Researcher: A lysine stands out from the strands of our target, hydrogen-bonded to two serines of the starting binder. The target is a Bradyrhizobium protein containing a transcriptional coactivator p15 (PC4) C-terminal domain.

Its sequence is: MAVTKSNAISNAPLDLLPVEVAKLWKSPRNRKQTIVIAIKHYEGHTFLDCRMFGTNEQGQSVPTQRGVTVGIARLPEFAAGVAKALAKARELGLIAEDAQ

The 94-residue minibinder starts as: SLKEVLEALREAFEEGVRVAKTGKFDEKVQLKHAKKAANALIKAGLMKKKKKKLFEKQMLELAEELSKMPKPMDHHKMSYLISSFVQIIKNNVN

Co-folded model of the target and the binder:
């Protein structure tokens, strides 16, 4: 059973999940919404989750139903696709070189 | 104790999974699980008593929302459940 509150009890790699890998603001002008990237596991399935988090009425960060999951076996293909998008954006001049 | 907390949280999570899979939401059952988890967290000193009502409300809202999501269960619905459950705990625990 994979309960995130008890992940410290396990002695297997899958028990380290869910693991937040990255968090980024939705945009420079909208920092109240974030995209959280995590690797998760449940019922024999391991997957990447890229999910929008918003802010509730208490000012707390909360996930939304807006997200995408990618089975872990397809993660290399997904990563390659994102890398191609980045390369294309740079070729088109849409992304400035690292200024900071 | 930590053991009581983990057991209560596991039971609450499994009920959420059951709701997500069946689409059947019972407020009384959900509230029972939410209260048990909140009480265990408070007894262990991991959550303040003033947070109990909010924790219970958020757990009920999640269960109801899960019951309305499309069937069948898939990785998207499961991922949303996991994220929501974990975040409710993080937002309310000391």
């Amino acid at each position: 059973m994979a309960v995130t509150k008890s992940n410290a009890i396990s002695n297997a790699p899958l028990d380290l999940l869910p693991v937040e890998v990255a968090k980024l603001w939705k945009s420079p002008r909208n920092r109240k919404q974030t995209i959280v990237i995590a690797i998760k596991h449940y019922e024999g399935h391991t997957f990447l989750d890229c999910r929008m988090f918003g802010t509730n009425e208490q000012g707390q960060s909360v996930p939304t139903q807006r997200g995408v999951t990618v089975g872990i076996a397809r993660l290399p293909e997904f990563a390659a696709g994102v890398a191609k998008a980045l390369a294309k954006a740079r070729e088109l001049g849409l992304i400035a070189e690292d200024a900071q | 104790s930590l053991k009581e907390v983990l057991e209560a949280l596991r039971e609450a999570f499994e009920e959420g999974v059951r709701v997500a899979k069946t689409g059947k939401f019972d407020e009384k059952v959900q509230l029972k699980h939410a209260k048990k988890a909140a009480n265990a967290l408070i007894k262990a000193g991991l959550m303040k008593k003033k947070k109990k009502k909010l924790f219970e409300k958020q757990m009920l809202e999640l269960a109801e929302e899960l019951s309305k999501m499309p069937k069948p269960m898939d990785h998207h619905k499961m991922s949303y459940l996991i994220s929501s459950f974990v975040q409710i705990i993080k937002n309310n625990v000391n």

How do they meet?

Modeller: All structures and binding changes here are computed predictions, with nothing measured. Binder helix 4 crosses the target's strands, with its Ser79 and Ser83 at that lysine, Lys40. Helix 1 reaches target Tyr42 and Glu43, while helix 3 lies along the target stretch from Glu57 to Gln65.

Researcher: Calling the best binder so far the parent, what do p.Leu6Ser, p.Phe13Trp and p.Phe85Ile do together?

Modeller: The modelled interface improves, and this variant becomes the parent. In helix 1, Ser6 hydrogen-bonds to the backbone of target Asn11, where leucine has no stable contact. Position 13 trades target Tyr42 for Pro13 and Leu14. In helix 4, neither residue at 85 holds a contact. Engaging the target's N-terminal loop may help, but no single mutation can take the credit.

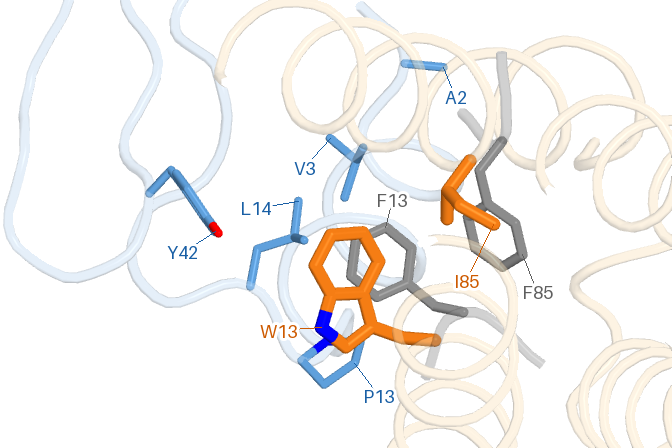
Mutations p.Phe13Trp and p.Phe85Ile, with old side chains gray, new ones orange and target residues, including Pro13, Leu14 and Tyr42, blue. In every panel, a dashed line is a polar contact in that particular model; the text counts only contacts that most of the models share.

Researcher: What about p.Asn91Gln, late in helix 4?

Modeller: The modelled interface deteriorates sharply. The parent's Asn91 hydrogen-bonds to target Gln60 and the backbone of Ser61. With glutamine, the binder cannot be placed reliably, so its contacts are unknown. One extra methylene may overshoot a closely spaced polar site.

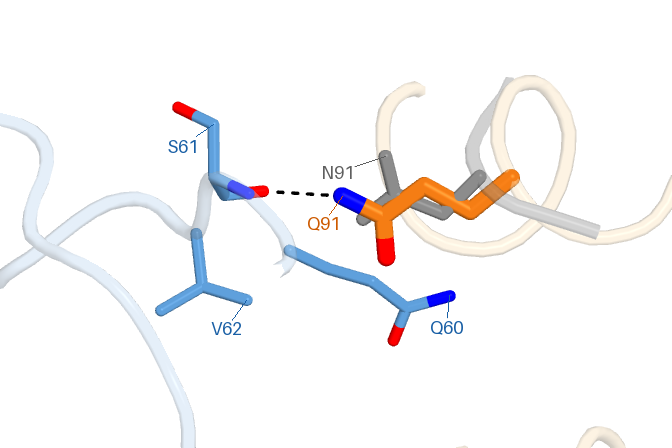
Mutation p.Asn91Gln beside target Gln60, Ser61 and Val62.

Researcher: And p.Ser84Phe, on the same helix?

Modeller: It makes the modelled interface deteriorate. Phenylalanine rests against target Pro63, which serine only grazes, but other contacts disappear, including the salt bridge from binder Lys21 to target Glu43. Making room for the ring may disturb the fit elsewhere.

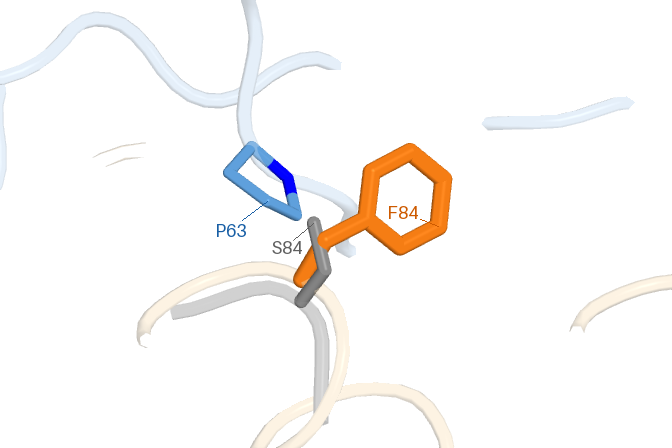
Mutation p.Ser84Phe next to target Pro63.

Researcher: How does its neighbour, p.Ser83Leu, fare?

Modeller: The modelled interface deteriorates. Leucine touches target Lys40, Arg51, Phe53 and Pro63, but cannot make serine's hydrogen bond to Lys40. Beside that charged group, a small hydroxyl seems worth more than added hydrocarbon.

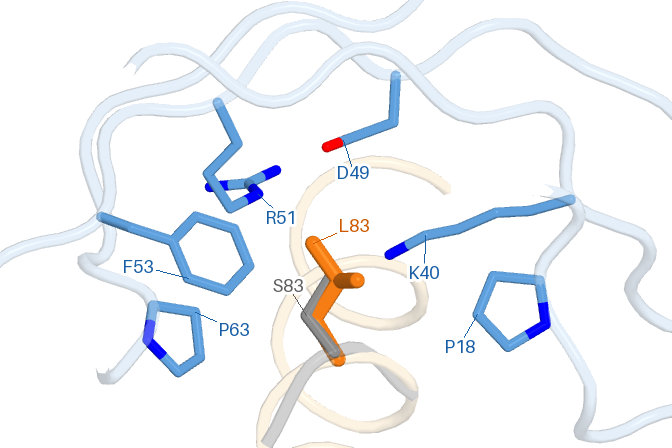
Mutation p.Ser83Leu among target Lys40, Arg51, Phe53 and Pro63.

Researcher: What comes of combining p.Arg10Lys, p.His76Glu and p.Asn94Asp?

Modeller: The modelled interface is essentially unchanged, so the parent stays. In helix 4, Glu76 replaces histidine's glancing contacts with a salt bridge to target Arg51 and hydrogen bonds to Thr69. Position 10 in helix 1 moves from target Pro13 to Ilе9, and the binder's last residue loses its faint contacts. The new bonds bring no net gain, though the mutations could be offsetting one another.

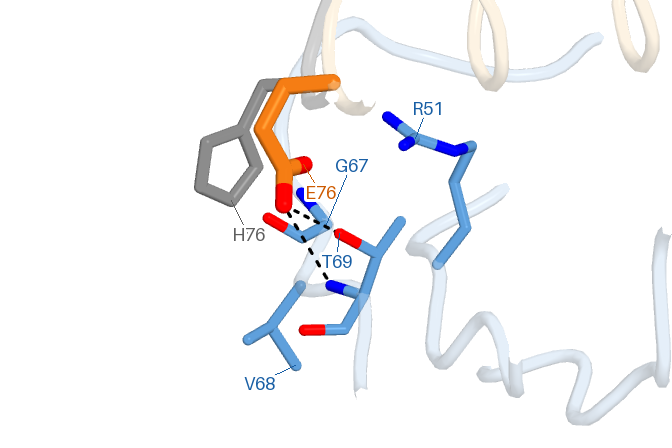
Mutation p.His76Glu with target Arg51, Gly67, Val68 and Thr69.

Researcher: What does p.His75Glu do, near the start of helix 4?

Modeller: It improves the modelled interface and is carried forward. Histidine leans on target Tyr42, whereas glutamate lies against target Phe47 and Thr69 and hydrogen-bonds to the threonine. A carboxylate is a good acceptor, so that bond plausibly explains the gain.

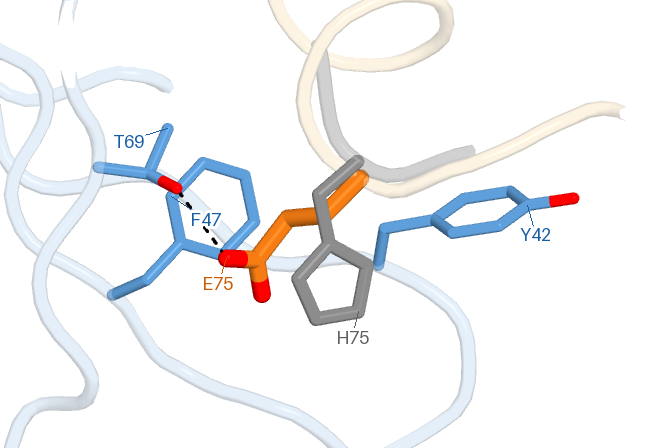
Mutation p.His75Glu near target Tyr42, Phe47 and Thr69.

Researcher: And p.Leu46Ile, in a binder loop?

Modeller: The modelled interface holds level, and leucine stays. Its contact with target Ala8 disappears with isoleucine, suggesting that this contact contributes little by itself.

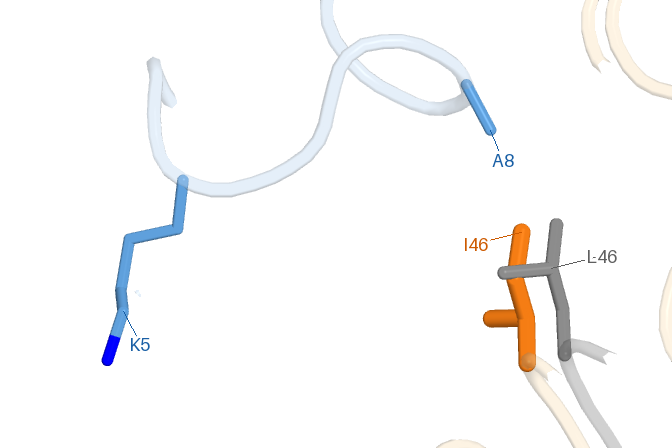
Mutation p.Leu46Ile with target Lys5 and Ala8.

Researcher: In helix 3, what happens with p.Leu54Met?

Modeller: There is no appreciable change in the modelled interface, and the parent is kept. Methionine sits against target Gln58 as leucine does, so one sizeable nonpolar side chain apparently substitutes for another.

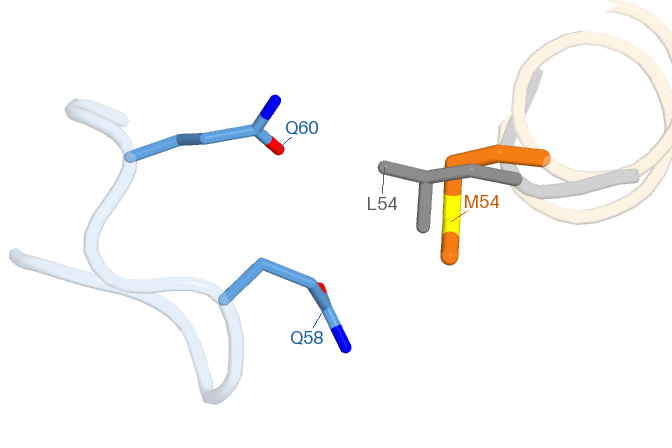
Mutation p.Leu54Met beside target Gln58 and Gln60.

Researcher: How about p.Tyr80Met, in helix 4?

Modeller: Here the modelled interface deteriorates. Tyrosine covers target Pro63, Thr64 and Gln65; methionine keeps the latter two but exchanges Pro63 for Arg51. Binder His76 also loses its hydrogen bond to the backbone of target Gln65. Aromatic rings stack well on proline, and a flexible chain may be a poor replacement.

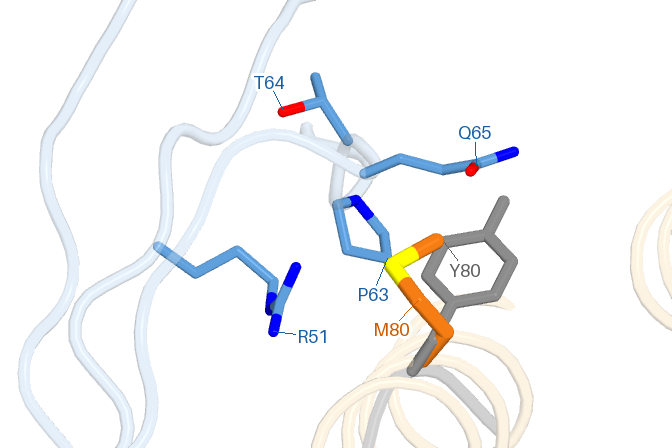
Mutation p.Tyr80Met with target Arg51, Pro63, Thr64 and Gln65.

Researcher: What follows from p.Leu2Phe, at the beginning of helix 1?

Modeller: The modelled interface deteriorates. Leucine touches target Ala8, while phenylalanine finds no lasting partner, and binder Trp13 loses target Leu14. The larger ring may fit poorly beside the target's N-terminal segment.

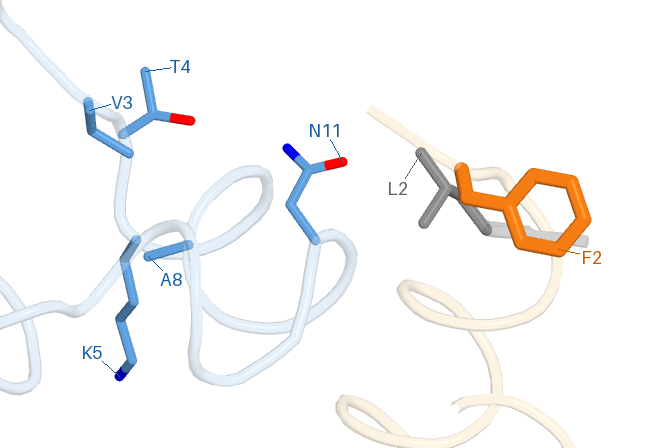
Mutation p.Leu2Phe near target Val3, Thr4, Lys5, Ala8 and Asn11.

Researcher: And p.Arg10Leu, p.Leu46Phe and p.Asn92Leu as a group?

Modeller: The modelled interface deteriorates markedly. Position 10 loosens against target Pro13, position 46 leaves target Ala8, and position 92 in helix 4 still only brushes target Gln60. Neighbouring binder Asn91 loses its backbone hydrogen bond to that glutamine. These losses may add up, but the blame cannot be apportioned.

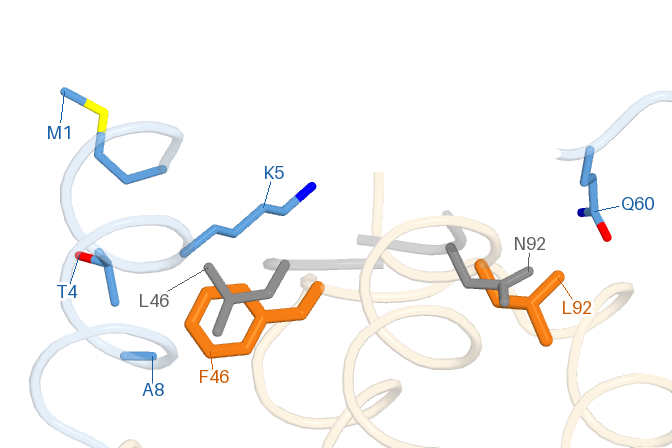
Mutations p.Leu46Phe and p.Asn92Leu with target residues including Lys5, Ala8 and Gln60.

Researcher: What does p.His76Asn give?

Modeller: The modelled interface improves, making this the new parent. Histidine, in the outgoing parent, contacts target Gln65 and bonds to its backbone. Asparagine instead hydrogen-bonds to target Arg51 through both its side chain and its backbone. Elsewhere, binder Lys21 gains a bond to target Tyr42, and binder Ile85 reaches target Leu16. The compact amide may meet the arginine especially well. Glutamate also reaches Arg51 without a net gain, but its companion mutations blur that comparison.

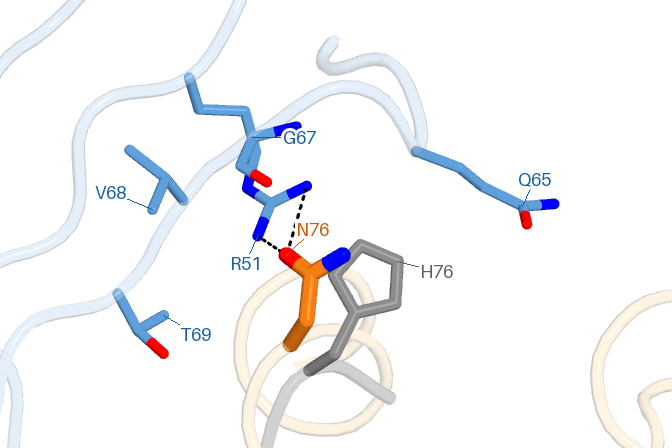
Mutation p.His76Asn among target Arg51, Gln65, Gly67 and Thr69.

Researcher: Staying on helix 4, what about p.Ser79Asp, p.Tyr80Asp and p.Gln87Ile?

Modeller: The modelled interface deteriorates severely, and the binder adopts a different pose. Position 79 loses its hydrogen bonds to target Lys40 and Asp49. Position 80 leaves the target's Pro63 patch for Thr69, and isoleucine lacks Gln87's bond to the backbone of target Ser61. Placing carboxylates near target Asp49 may cause repulsion, although the three effects cannot be separated.

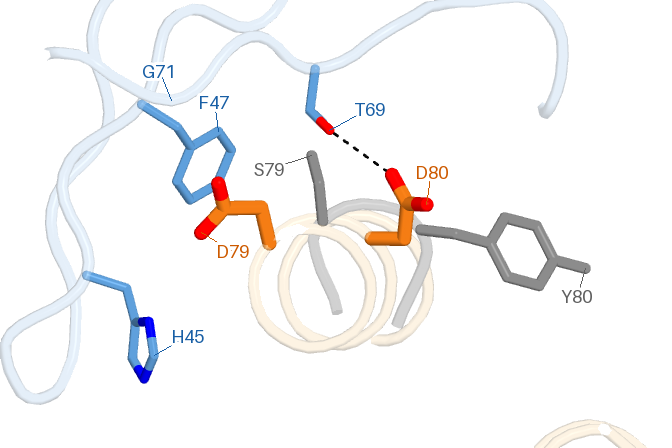
Mutations p.Ser79Asp and p.Tyr80Asp near target His45, Phe47 and Thr69, with the old binder superposed on the new pose.

Researcher: How does p.Lys21Arg behave in helix 1?

Modeller: It leaves the modelled interface much as it is and is not adopted. Arginine keeps both the hydrogen bond to target Tyr42 and the salt bridge to Glu43, so either long, positive side chain seems to serve.

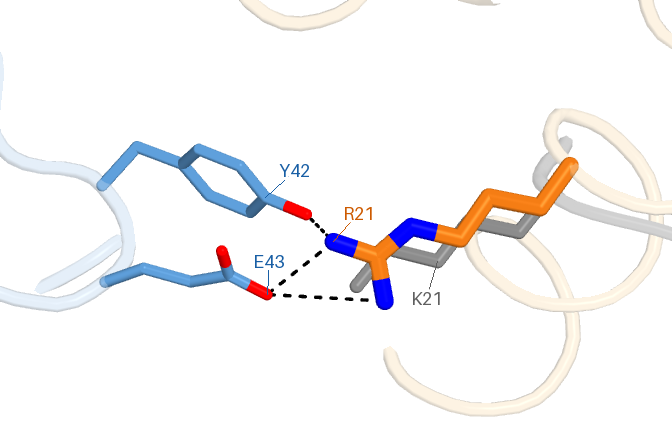
Mutation p.Lys21Arg beside target Tyr42 and Glu43.

Researcher: What is the result of p.Trp13Tyr, p.Leu54Arg and p.Gln87Asn together?

Modeller: The modelled interface deteriorates greatly, with a shift in pose. Tryptophan spans target Pro13, Asp15, Leu16 and Tyr42, whereas tyrosine holds only Leu16, adding a bond to its backbone. Arg54 loses target Gln58. The shorter Asn87 still bonds to target Ser61 but no longer reaches Phe53. Binder Lys21 also loses its polar contacts. Packing thins in three places, and any of them could matter.

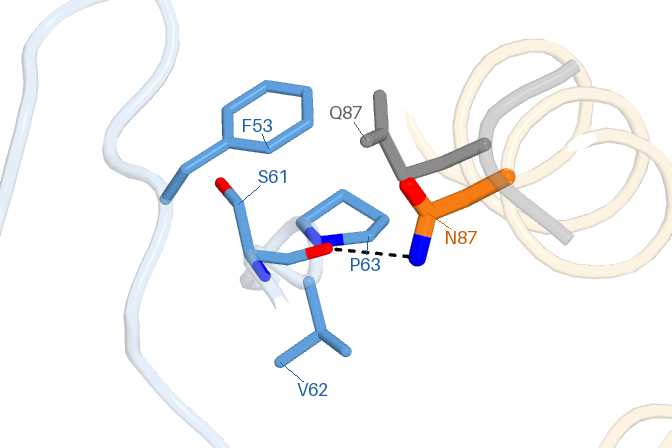
Mutation p.Gln87Asn with target Phe53, Ser61, Val62 and Pro63.

Researcher: And p.Tyr80Phe?

Modeller: The modelled interface stays about level, so tyrosine remains. Phenylalanine covers the same target residues, Pro63, Thr64 and Gln65. Taken with the methionine variant, this suggests that the ring matters and the hydroxyl is dispensable.

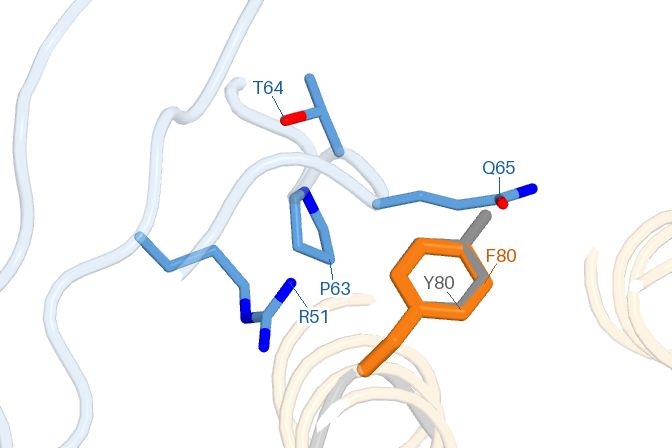
Mutation p.Tyr80Phe near target Arg51, Pro63, Thr64 and Gln65.

Researcher: What does p.Glu65Pro do in helix 3?

Modeller: Little changes in the modelled interface, and the parent stands. Glutamate's hydrogen bond to target Gln65 goes, while binder Asn76 gains one to the backbone of target Gly67. The lost bond may be minor or compensated. Proline generally strains helices, so this is no assurance about folding.

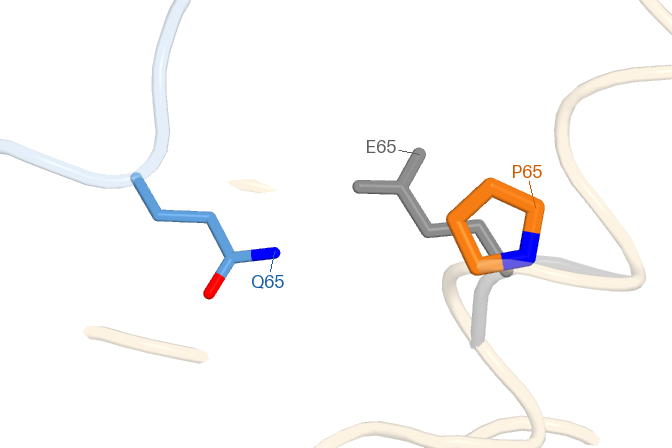
Binder mutation p.Glu65Pro opposite target Gln65.

Researcher: On that same helix, how does p.Leu54Ser turn out?

Modeller: The modelled interface deteriorates steeply. Serine loses leucine's contact with target Gln58, and binder Lys21 loses its bond to target Tyr42. Since methionine is tolerated and arginine also drops the contact, the position appears to need nonpolar bulk.

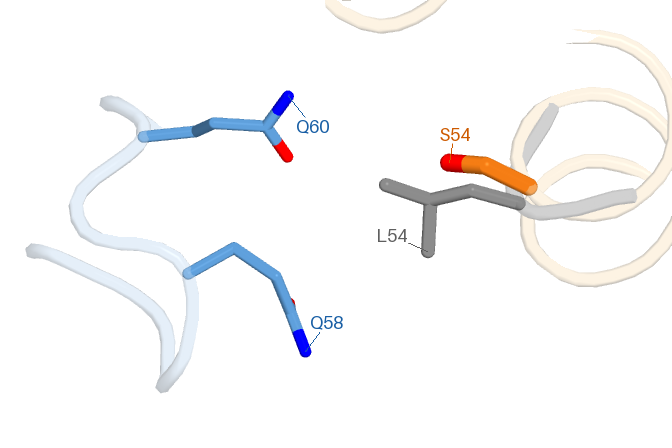
Mutation p.Leu54Ser with target Gln58 and Gln60.

Researcher: What about p.Val5Glu, in helix 1?

Modeller: With this variant the modelled interface deteriorates. Valine only skims target Ala8, and glutamate has no consistent partner. Further along, binder Arg10 and Trp13 both lose target Pro13, and the tryptophan also loses target Asp15. The effect may be indirect, since the local contacts do not explain it.

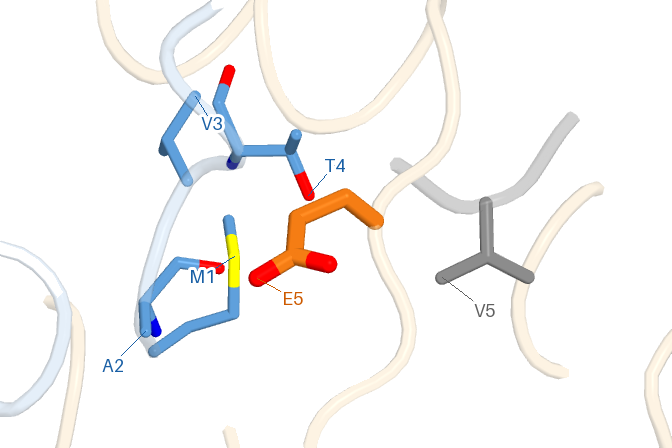
Mutation p.Val5Glu near target Met1, Ala2, Val3 and Thr4, with the old binder superposed on the new pose.

Researcher: Which design comes out best overall?

Modeller: The one carrying p.Leu6Ser, p.Phe13Trp, p.His75Glu, p.His76Asn and p.Phe85Ile. Its modelled interface improves greatly on the starting one and is predicted with confidence.

Its sequence is: SLKEVSEALREAWEEGVRVAKTGKFDEKVQLKHAKKAANALIKAGLMKKKKKKLFEKQMLELAEELSKMPKPMDENKMSYLISSIVQIIKNNVN

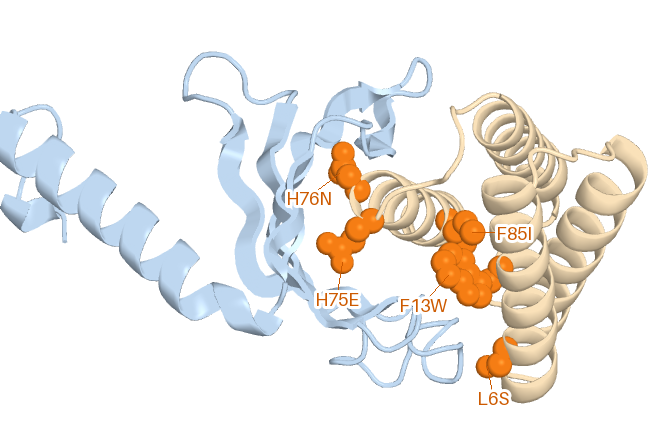
The whole final complex, with the target pale blue, the binder pale orange and side chains that differ from the start as orange spheres.

Researcher: So what does this target want from a binder?

Modeller: The predictions favor a helix that lays well-fitted polar groups across the strands. On the binder, that means Glu75 for target Thr69, Asn76 for target Arg51, and small hydroxyls at 79 and 83 for target Lys40. Binder Gln87 and Asn91 bond to the backbone of target Ser61. Support for 79 and 87 is less direct, because they change only in combinations.

Around this core, the predictions favor an aromatic ring at binder position 80 over target Pro63, leucine or methionine at 54 against target Gln58, and a positive residue at 21 near target Glu43. Binder Ser6, Trp13 and Ile85, favored as a set, engage the target's N-terminal loop.

They argue against lengthening binder Asn91, shrinking Leu54 to serine, removing the ring at 80, or putting bulky hydrophobic residues at 83 or 84. Phenylalanine at 2 and glutamate at 5 are also disfavored. On this surface, extra packing is not predicted to pay when it costs an existing hydrogen bond or salt bridge.